# A minibinder for the spondin domain of mouse Spondin-1

The target is the spondin domain of Spondin-1 from Mus musculus.

Target sequence: PILDCCACGTAKYRLTFYGNWSEKTHPKDYPRRANHWSAIIGGSHSKNYVLWEYGGYASEGVKQVAELGSPVKMEEEIRQQSDEVLTVIKAKAQWPAWQPVNVRAAPSAEFSVDRTRHLMSFLTMMGPSPDWNVGLSAEDLCTKECGWVQKVVQDLIPWDAGTDSGVTYESPNKPTIPQEKIRPLTSLDHPQSP

Starting binder: GITLKELKELFAEVTAGDEGKSKKIMQILNSLGQYLGVDDDADDEELLQIIVSMEEVEDIFSEDYPEVWEKFKKAYEERKAQ

Co-folded model of the target and the binder:
Amino acid sequence: PILDCCACGTAKYRLTFYGNWSEKTHPKDYPRRANHWSAIIGGSHSKNYVLWEYGGYASEGVKQVAELGSPVKMEEEIRQQSDEVLTVIKAKAQWPAWQPVNVRAAPSAEFSVDRTRHLMSFLTMMGPSPDWNVGLSAEDLCTKECGWVQKVVQDLIPWDAGTDSGVTYESPNKPTIPQEKIRPLTSLDHPQSP
Amino acid sequence: GITLKELKELFAEVTAGDEGKSKKIMQILNSLGQYLGVDDDADDEELLQIIVSMEEVEDIFSEDYPEVWEKFKKAYEERKAQ
């Protein structure tokens, strides 16, 4: 369970996404053409809102990011949670998926947290893929010492949104009926996140 | 010119019989538009140039819709030459 936050005031953060997904790092079935990351979409929010989580079901917004790379419905869903969301997080898509930082800066977005909205979630599609995303779910930035985490560096594992049953990046369309729960992709399922 | 929304609608209509191809083209258009900062209502020449030149897009259409693709490319090149 997520603990109540006793921190005072607000804290401001910058999210930076390093999409280290390339044929060199992930050679199995790597899509040499059209590899990319979709726009990053997310938000800082309270414990009363779940954007996405392992073991939960993807909302329509999550499904559209995962399958189509479209953040539009997800943004609508996040904004409908207006009292529960403090900052809507948005950052640019990356095309191709990986480039050295001296060629292209990593995408970034700023967000704030406060005592009630101290969690951060986001997602981005690993493209092409049937329904695979990376992201963070309800990352708690409030410390037990009533302060704010200074820095988080987190390696991300791709996850299957449970909406398409394809097993490779370029699998044919196979809608999952009935929809399944969100789960991490493992070495048994296929490619690793950066 | 053509807006990103109109382009999405056109390619969705052309690929309506093949949901896999439709999803792939929508992934490309959505992410590329977001990468370039192009709104759905915008007529953006850079985005259009990339789409026309993209081998991945040509591959989507070359087997099933080659006449549509060649006509689209020809119309673009004729407009550009003016």

All structures and binding outcomes here are computed predictions, and none has been measured.

## The binder's second helix

The first step is E19T+M26Y+E55D. In the starting binder, Glu19 rests against target Asn173, Met26 grazes target Leu68, and Glu55 forms a salt bridge with target Arg33. The combination is predicted to be neutral, and the starting design stays. The variant cannot be placed reliably on the target, so contacts offer no explanation.

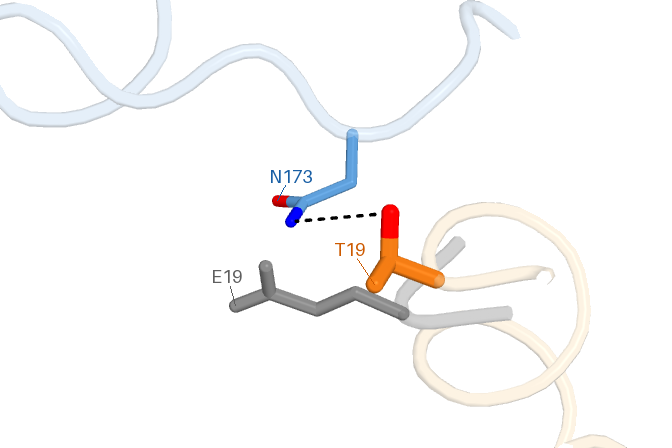
E19T beside target Asn173, with the old side chain gray, the new one orange and target residues blue. These views use one predicted model apiece and draw its polar contacts as dashes; some don't hold up in repeat predictions, and the text doesn't count them.

Next comes E19L+Q27L+Q34W. Besides Glu19, this replaces Gln27, which hydrogen-bonds to the target backbone at Glu67 and Ser129, and Gln34, which touches target Ala39 and Pro71. Predicted affinity decreases, and no dependable binding geometry emerges. Leucine cannot make glutamine's side-chain hydrogen bonds, a plausible cause, though the other swaps may contribute.

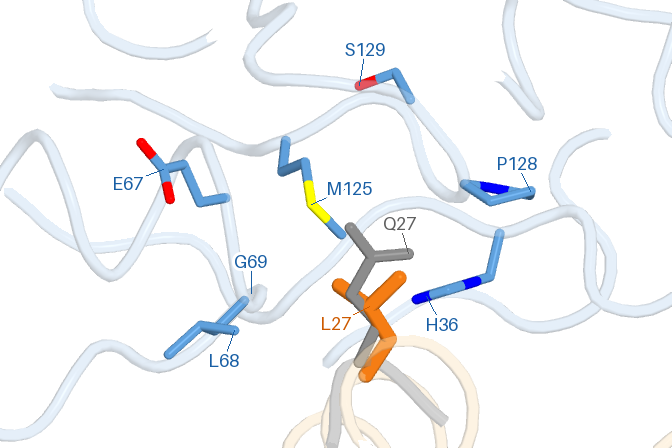
Q27L among target residues including Glu67, Leu68, Met125 and Ser129.

Q34D+D40V+D59E changes Gln34 again, along with Asp40, which has no steady partner, and Asp59, which pairs with target Arg33. This is a better predicted binder and becomes the best design so far. Asp34 still touches target Ala39 and hydrogen-bonds to the backbone of target Ala93. Glu59 keeps the salt bridge, while Val40 makes no steady contact. The new hydrogen bond may help, but no swap can be credited alone.

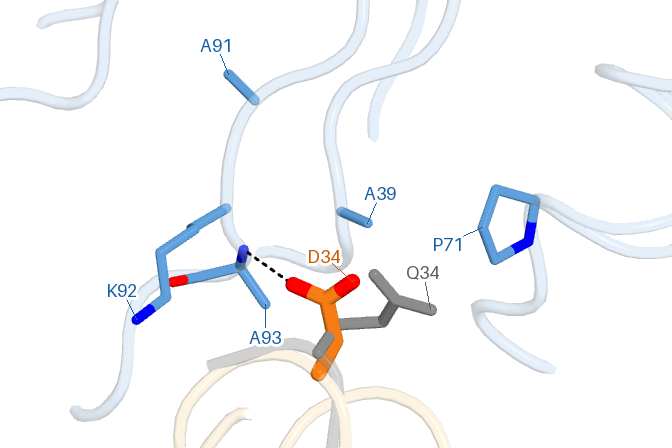
Q34D with target Ala39, Pro71 and Ala91 to Ala93.

D44E lengthens an acidic side chain in the binder's third helix that has no lasting contact with the target. By the model it is probably deleterious, and it is dropped. Glu44 finds no partner either. Binder Lys24 now lies near the like-charged target Arg33, but the contacts do not connect that shift to the swap.

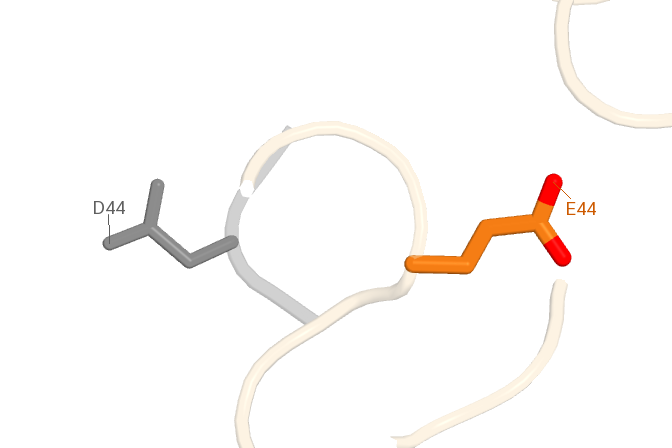
D44E, with the old binder overlaid on the new pose and no target residue close enough to draw.

In K24Y+N30M+E56Y, three polar contacts are exchanged. Binder Lys24 pairs with target Glu170, Asn30 hydrogen-bonds to the backbone of target Leu68, and Glu56 lies against target Arg33 and Ala34. The variant is far less likely to bind, by the model, and has no well-defined placement. Giving up a salt bridge and a hydrogen bond for larger, greasier groups may be responsible.

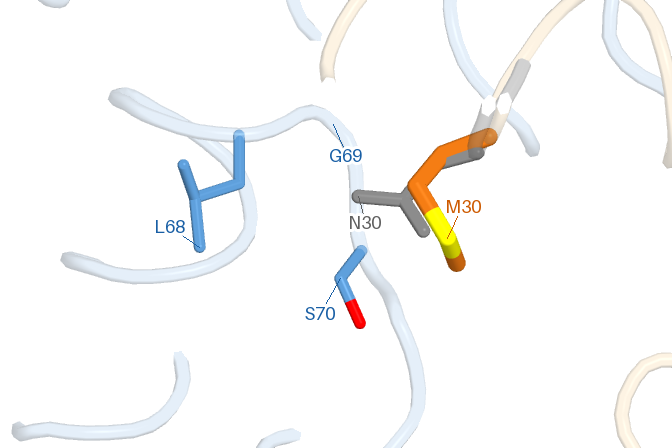
N30M beside target Leu68, Gly69 and Ser70.

## The target surface around Trp95 and Leu68

E19W+K24Q+Y35F alters the binder's contacts with target Asn173 and Glu170, along with Tyr35, which lies along target Ala93, Gln94 and Trp95. The step is expected to hurt. Phe35 preserves the ring's contacts and Trp19 reaches target Leu68 and Asn173, but Gln24 only brushes Glu170. The lost salt bridge is one possible cause.

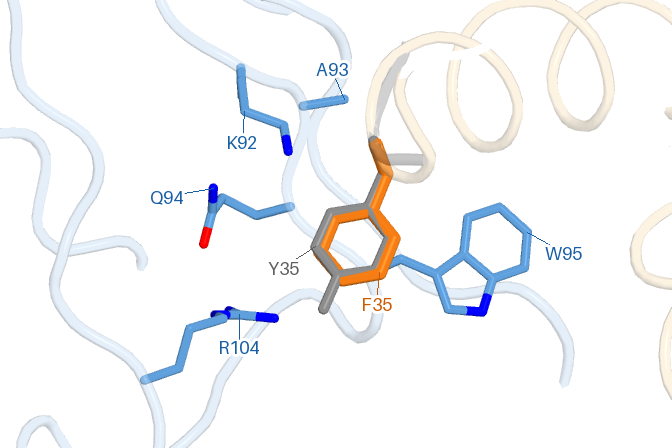
Y35F with target Lys92 to Trp95 and Arg104.

Y35E+D43T+W69F replaces the same tyrosine and two binder residues without steady target contacts. Predicted affinity falls sharply, and the model finds no convincing complex. A likely reason is that glutamate puts a charge where a broad aromatic face met target Trp95, although the other swaps could disturb the binder's fold.

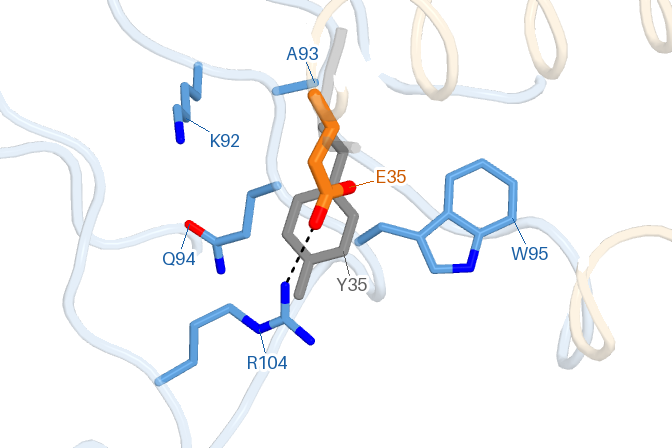
Y35E with target Lys92 to Trp95 and Arg104.

G17D+D34Q+Y35F involves a binder loop glycine with no steady partner, Asp34 beside target Ala39 and Ala93, and Tyr35 again. Predicted affinity is about unchanged, and the swaps are not kept. Gln34 hydrogen-bonds to the target backbone at Ala39 and Gly69, and Phe35 still meets target Ala93 and Trp95. This suggests that the ring at position 35 matters more than its hydroxyl.

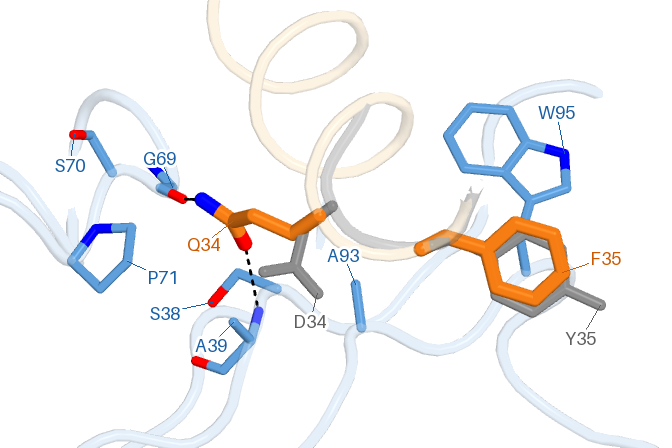
D34Q+Y35F among target residues including Ala39, Gly69, Pro71, Ala93 and Trp95.

Of the binder residues changed by V14L+N30I+E45D, only Asn30 engages the target, at the Leu68 backbone and Ser70. The result is a poorer predicted binder. Ile30 touches the same residues without the hydrogen bond, and binder Lys23 loses its polar links to target Glu67 and Asn173. Nonpolar contact may be an inadequate substitute here, though the swap is not isolated.

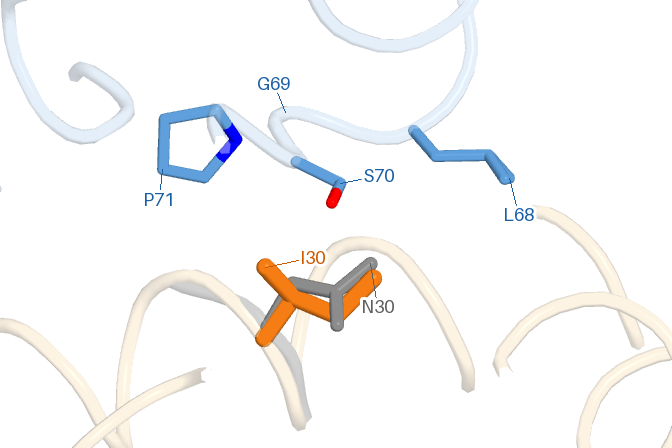
N30I beside target Leu68 to Pro71.

## The binder's framework and Gln27

I2V+L10I+L47K changes three binder residues that make no consistent contact with the target. Predicted affinity increases, making this the best design so far. The new residues also stay off the target. Elsewhere, binder Lys24 trades its salt bridge for contact with target Pro128 and Ser129 and a hydrogen bond to the backbone of target Ser171, while Asp34 lets go of target Ala93. Those earlier interactions thus appear dispensable. The benefit may arise indirectly from how the helices settle, but the contacts do not establish this.

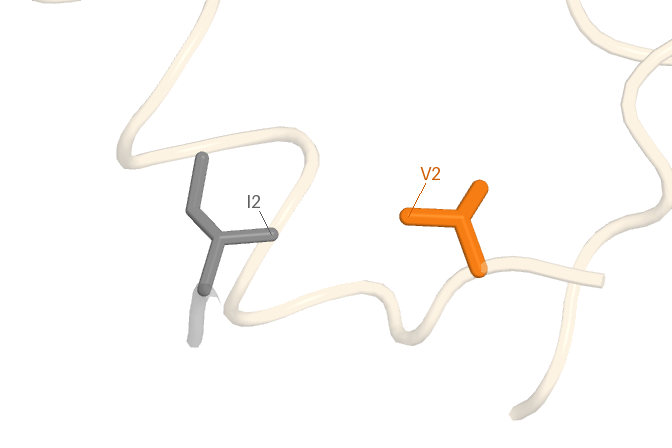
I2V, with the old binder overlaid on the new pose and no target residue close enough to draw.

Q27F replaces the binder glutamine that bonds to the target backbone at Glu67 and Ser129 and nestles against target Leu68 and Met125. The swap is predicted to be strongly deleterious, and the binder's position becomes uncertain. Because it comes alone, the loss belongs to position 27. The ring cannot supply the amide's hydrogen bonds and may be too bulky. Missing hydrogen bonds would also fit the earlier result with leucine.

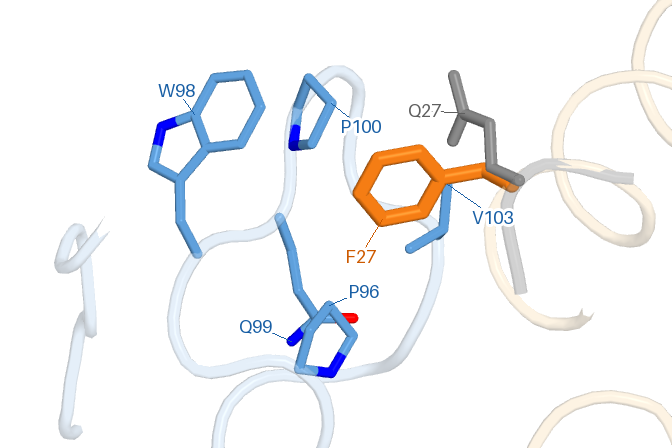
Q27F, with the old binder overlaid on the new pose and target Pro96, Trp98, Gln99, Pro100 and Val103 drawn.

## From the rim of the interface to its center

D44E now returns in a different setting, where binder Asp44 just reaches target Val72. This time the swap is expected to help, and it is carried forward. Glu44 settles against Val72, probably because its extra methylene closes the gap. Earlier, neither acid held on to the target, so a swap's value can depend on the design around it.

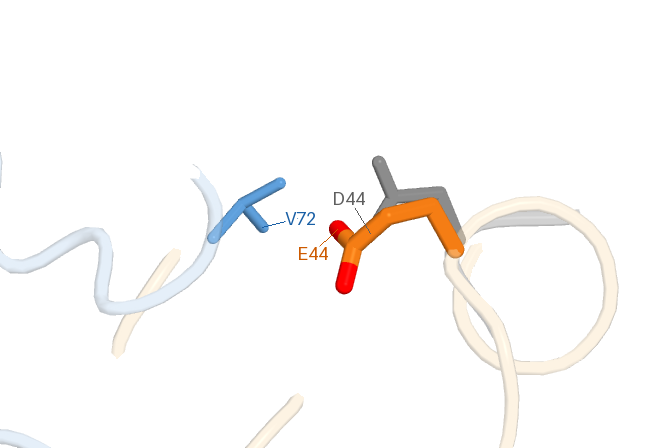
D44E beside target Val72.

V38E places a charge at a binder loop position with no steady target partner. The model rates it neutral, and valine stays. Glu38 does not engage the target either, and binder Tyr65 loses its hold on target Glu170 at no evident cost.

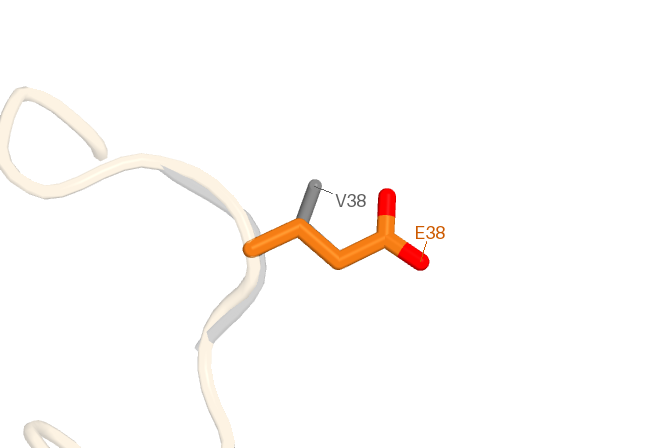
V38E, with no target residue close enough to draw.

G20A+Q27P+N30F changes binder Gly20, which skims target Asn173, and the two amides that bond to the target backbone, Gln27 and Asn30. A large decrease in predicted affinity follows, with no reliable docked arrangement. Both amides are gone, and proline tends to break a helix. Either effect could account for the loss.

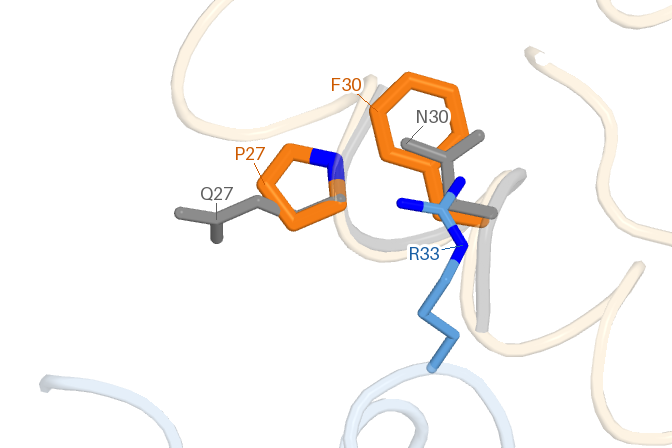
Q27P+N30F, with the old binder overlaid on the new pose and target Arg33 drawn.

M26F+V40W+E44S acts at three sites. Binder Met26 lightly touches target Leu68, Val40 by now lies along target Lys90 to Lys92, and Glu44 meets target Val72. The variant is a much poorer predicted binder. Phe26 presses against Leu68 and Trp40 reaches target Ala39, but position 40 loses its backbone hydrogen bond to Lys90, and Ser44 loses contact with Val72. The larger rings may displace the binder, or the shortened side chain may be to blame.

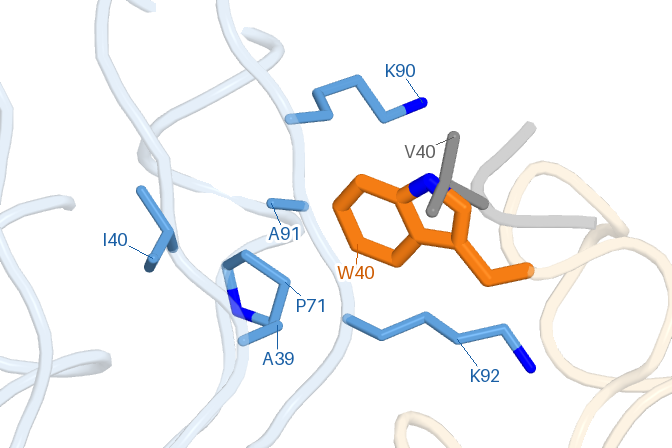
V40W among target residues including Ala39, Pro71 and Lys90 to Lys92.

## The interface as a whole

The best design overall carries I2V+L10I+Q34D+D40V+D44E+L47K+D59E. It is a far better predicted binder than the start, and its interface is modelled with moderate confidence.

Final binder: GVTLKELKEIFAEVTAGDEGKSKKIMQILNSLGDYLGVDVDADEEEKLQIIVSMEEVEEIFSEDYPEVWEKFKKAYEERKAQ

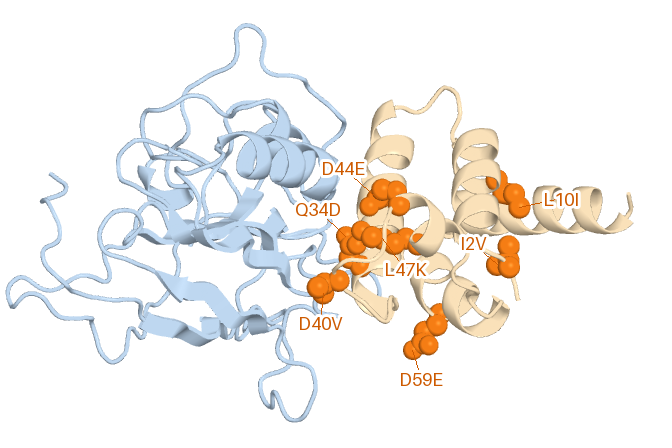
The final complex, with the target pale blue, the binder pale orange and side chains that differ from the start as orange spheres.

The predictions favor a helix that offers polar side chains to the target's backbone. Glutamine at binder position 27 has the clearest support. Asparagine at 30 also appears preferred, although it is only ever changed alongside other residues. Nearby, binder Lys23 pairs with target Glu67 and Asp164, and both steps that replace Lys24 lower predicted affinity.

Around target Trp95, the model favors a nonpolar surface, supplied by binder Ile28, Leu32, Ile60 and an aromatic ring at 35. At the rim, binder Val40 follows target Lys90 to Lys92, and glutamate at 44 is expected to help once target Val72 is within reach. Binder Asp41 and Glu63 form modelled salt bridges with target Lys90 and with Arg32 and Arg33, respectively, though no step tests them.

The predictions argue against hydrophobic residues or proline at 27. On the weaker evidence of combined swaps, they also discourage hydrophobic residues at 30, an acid at 35, and large rings at 26 and 40 together with a short side chain at 44.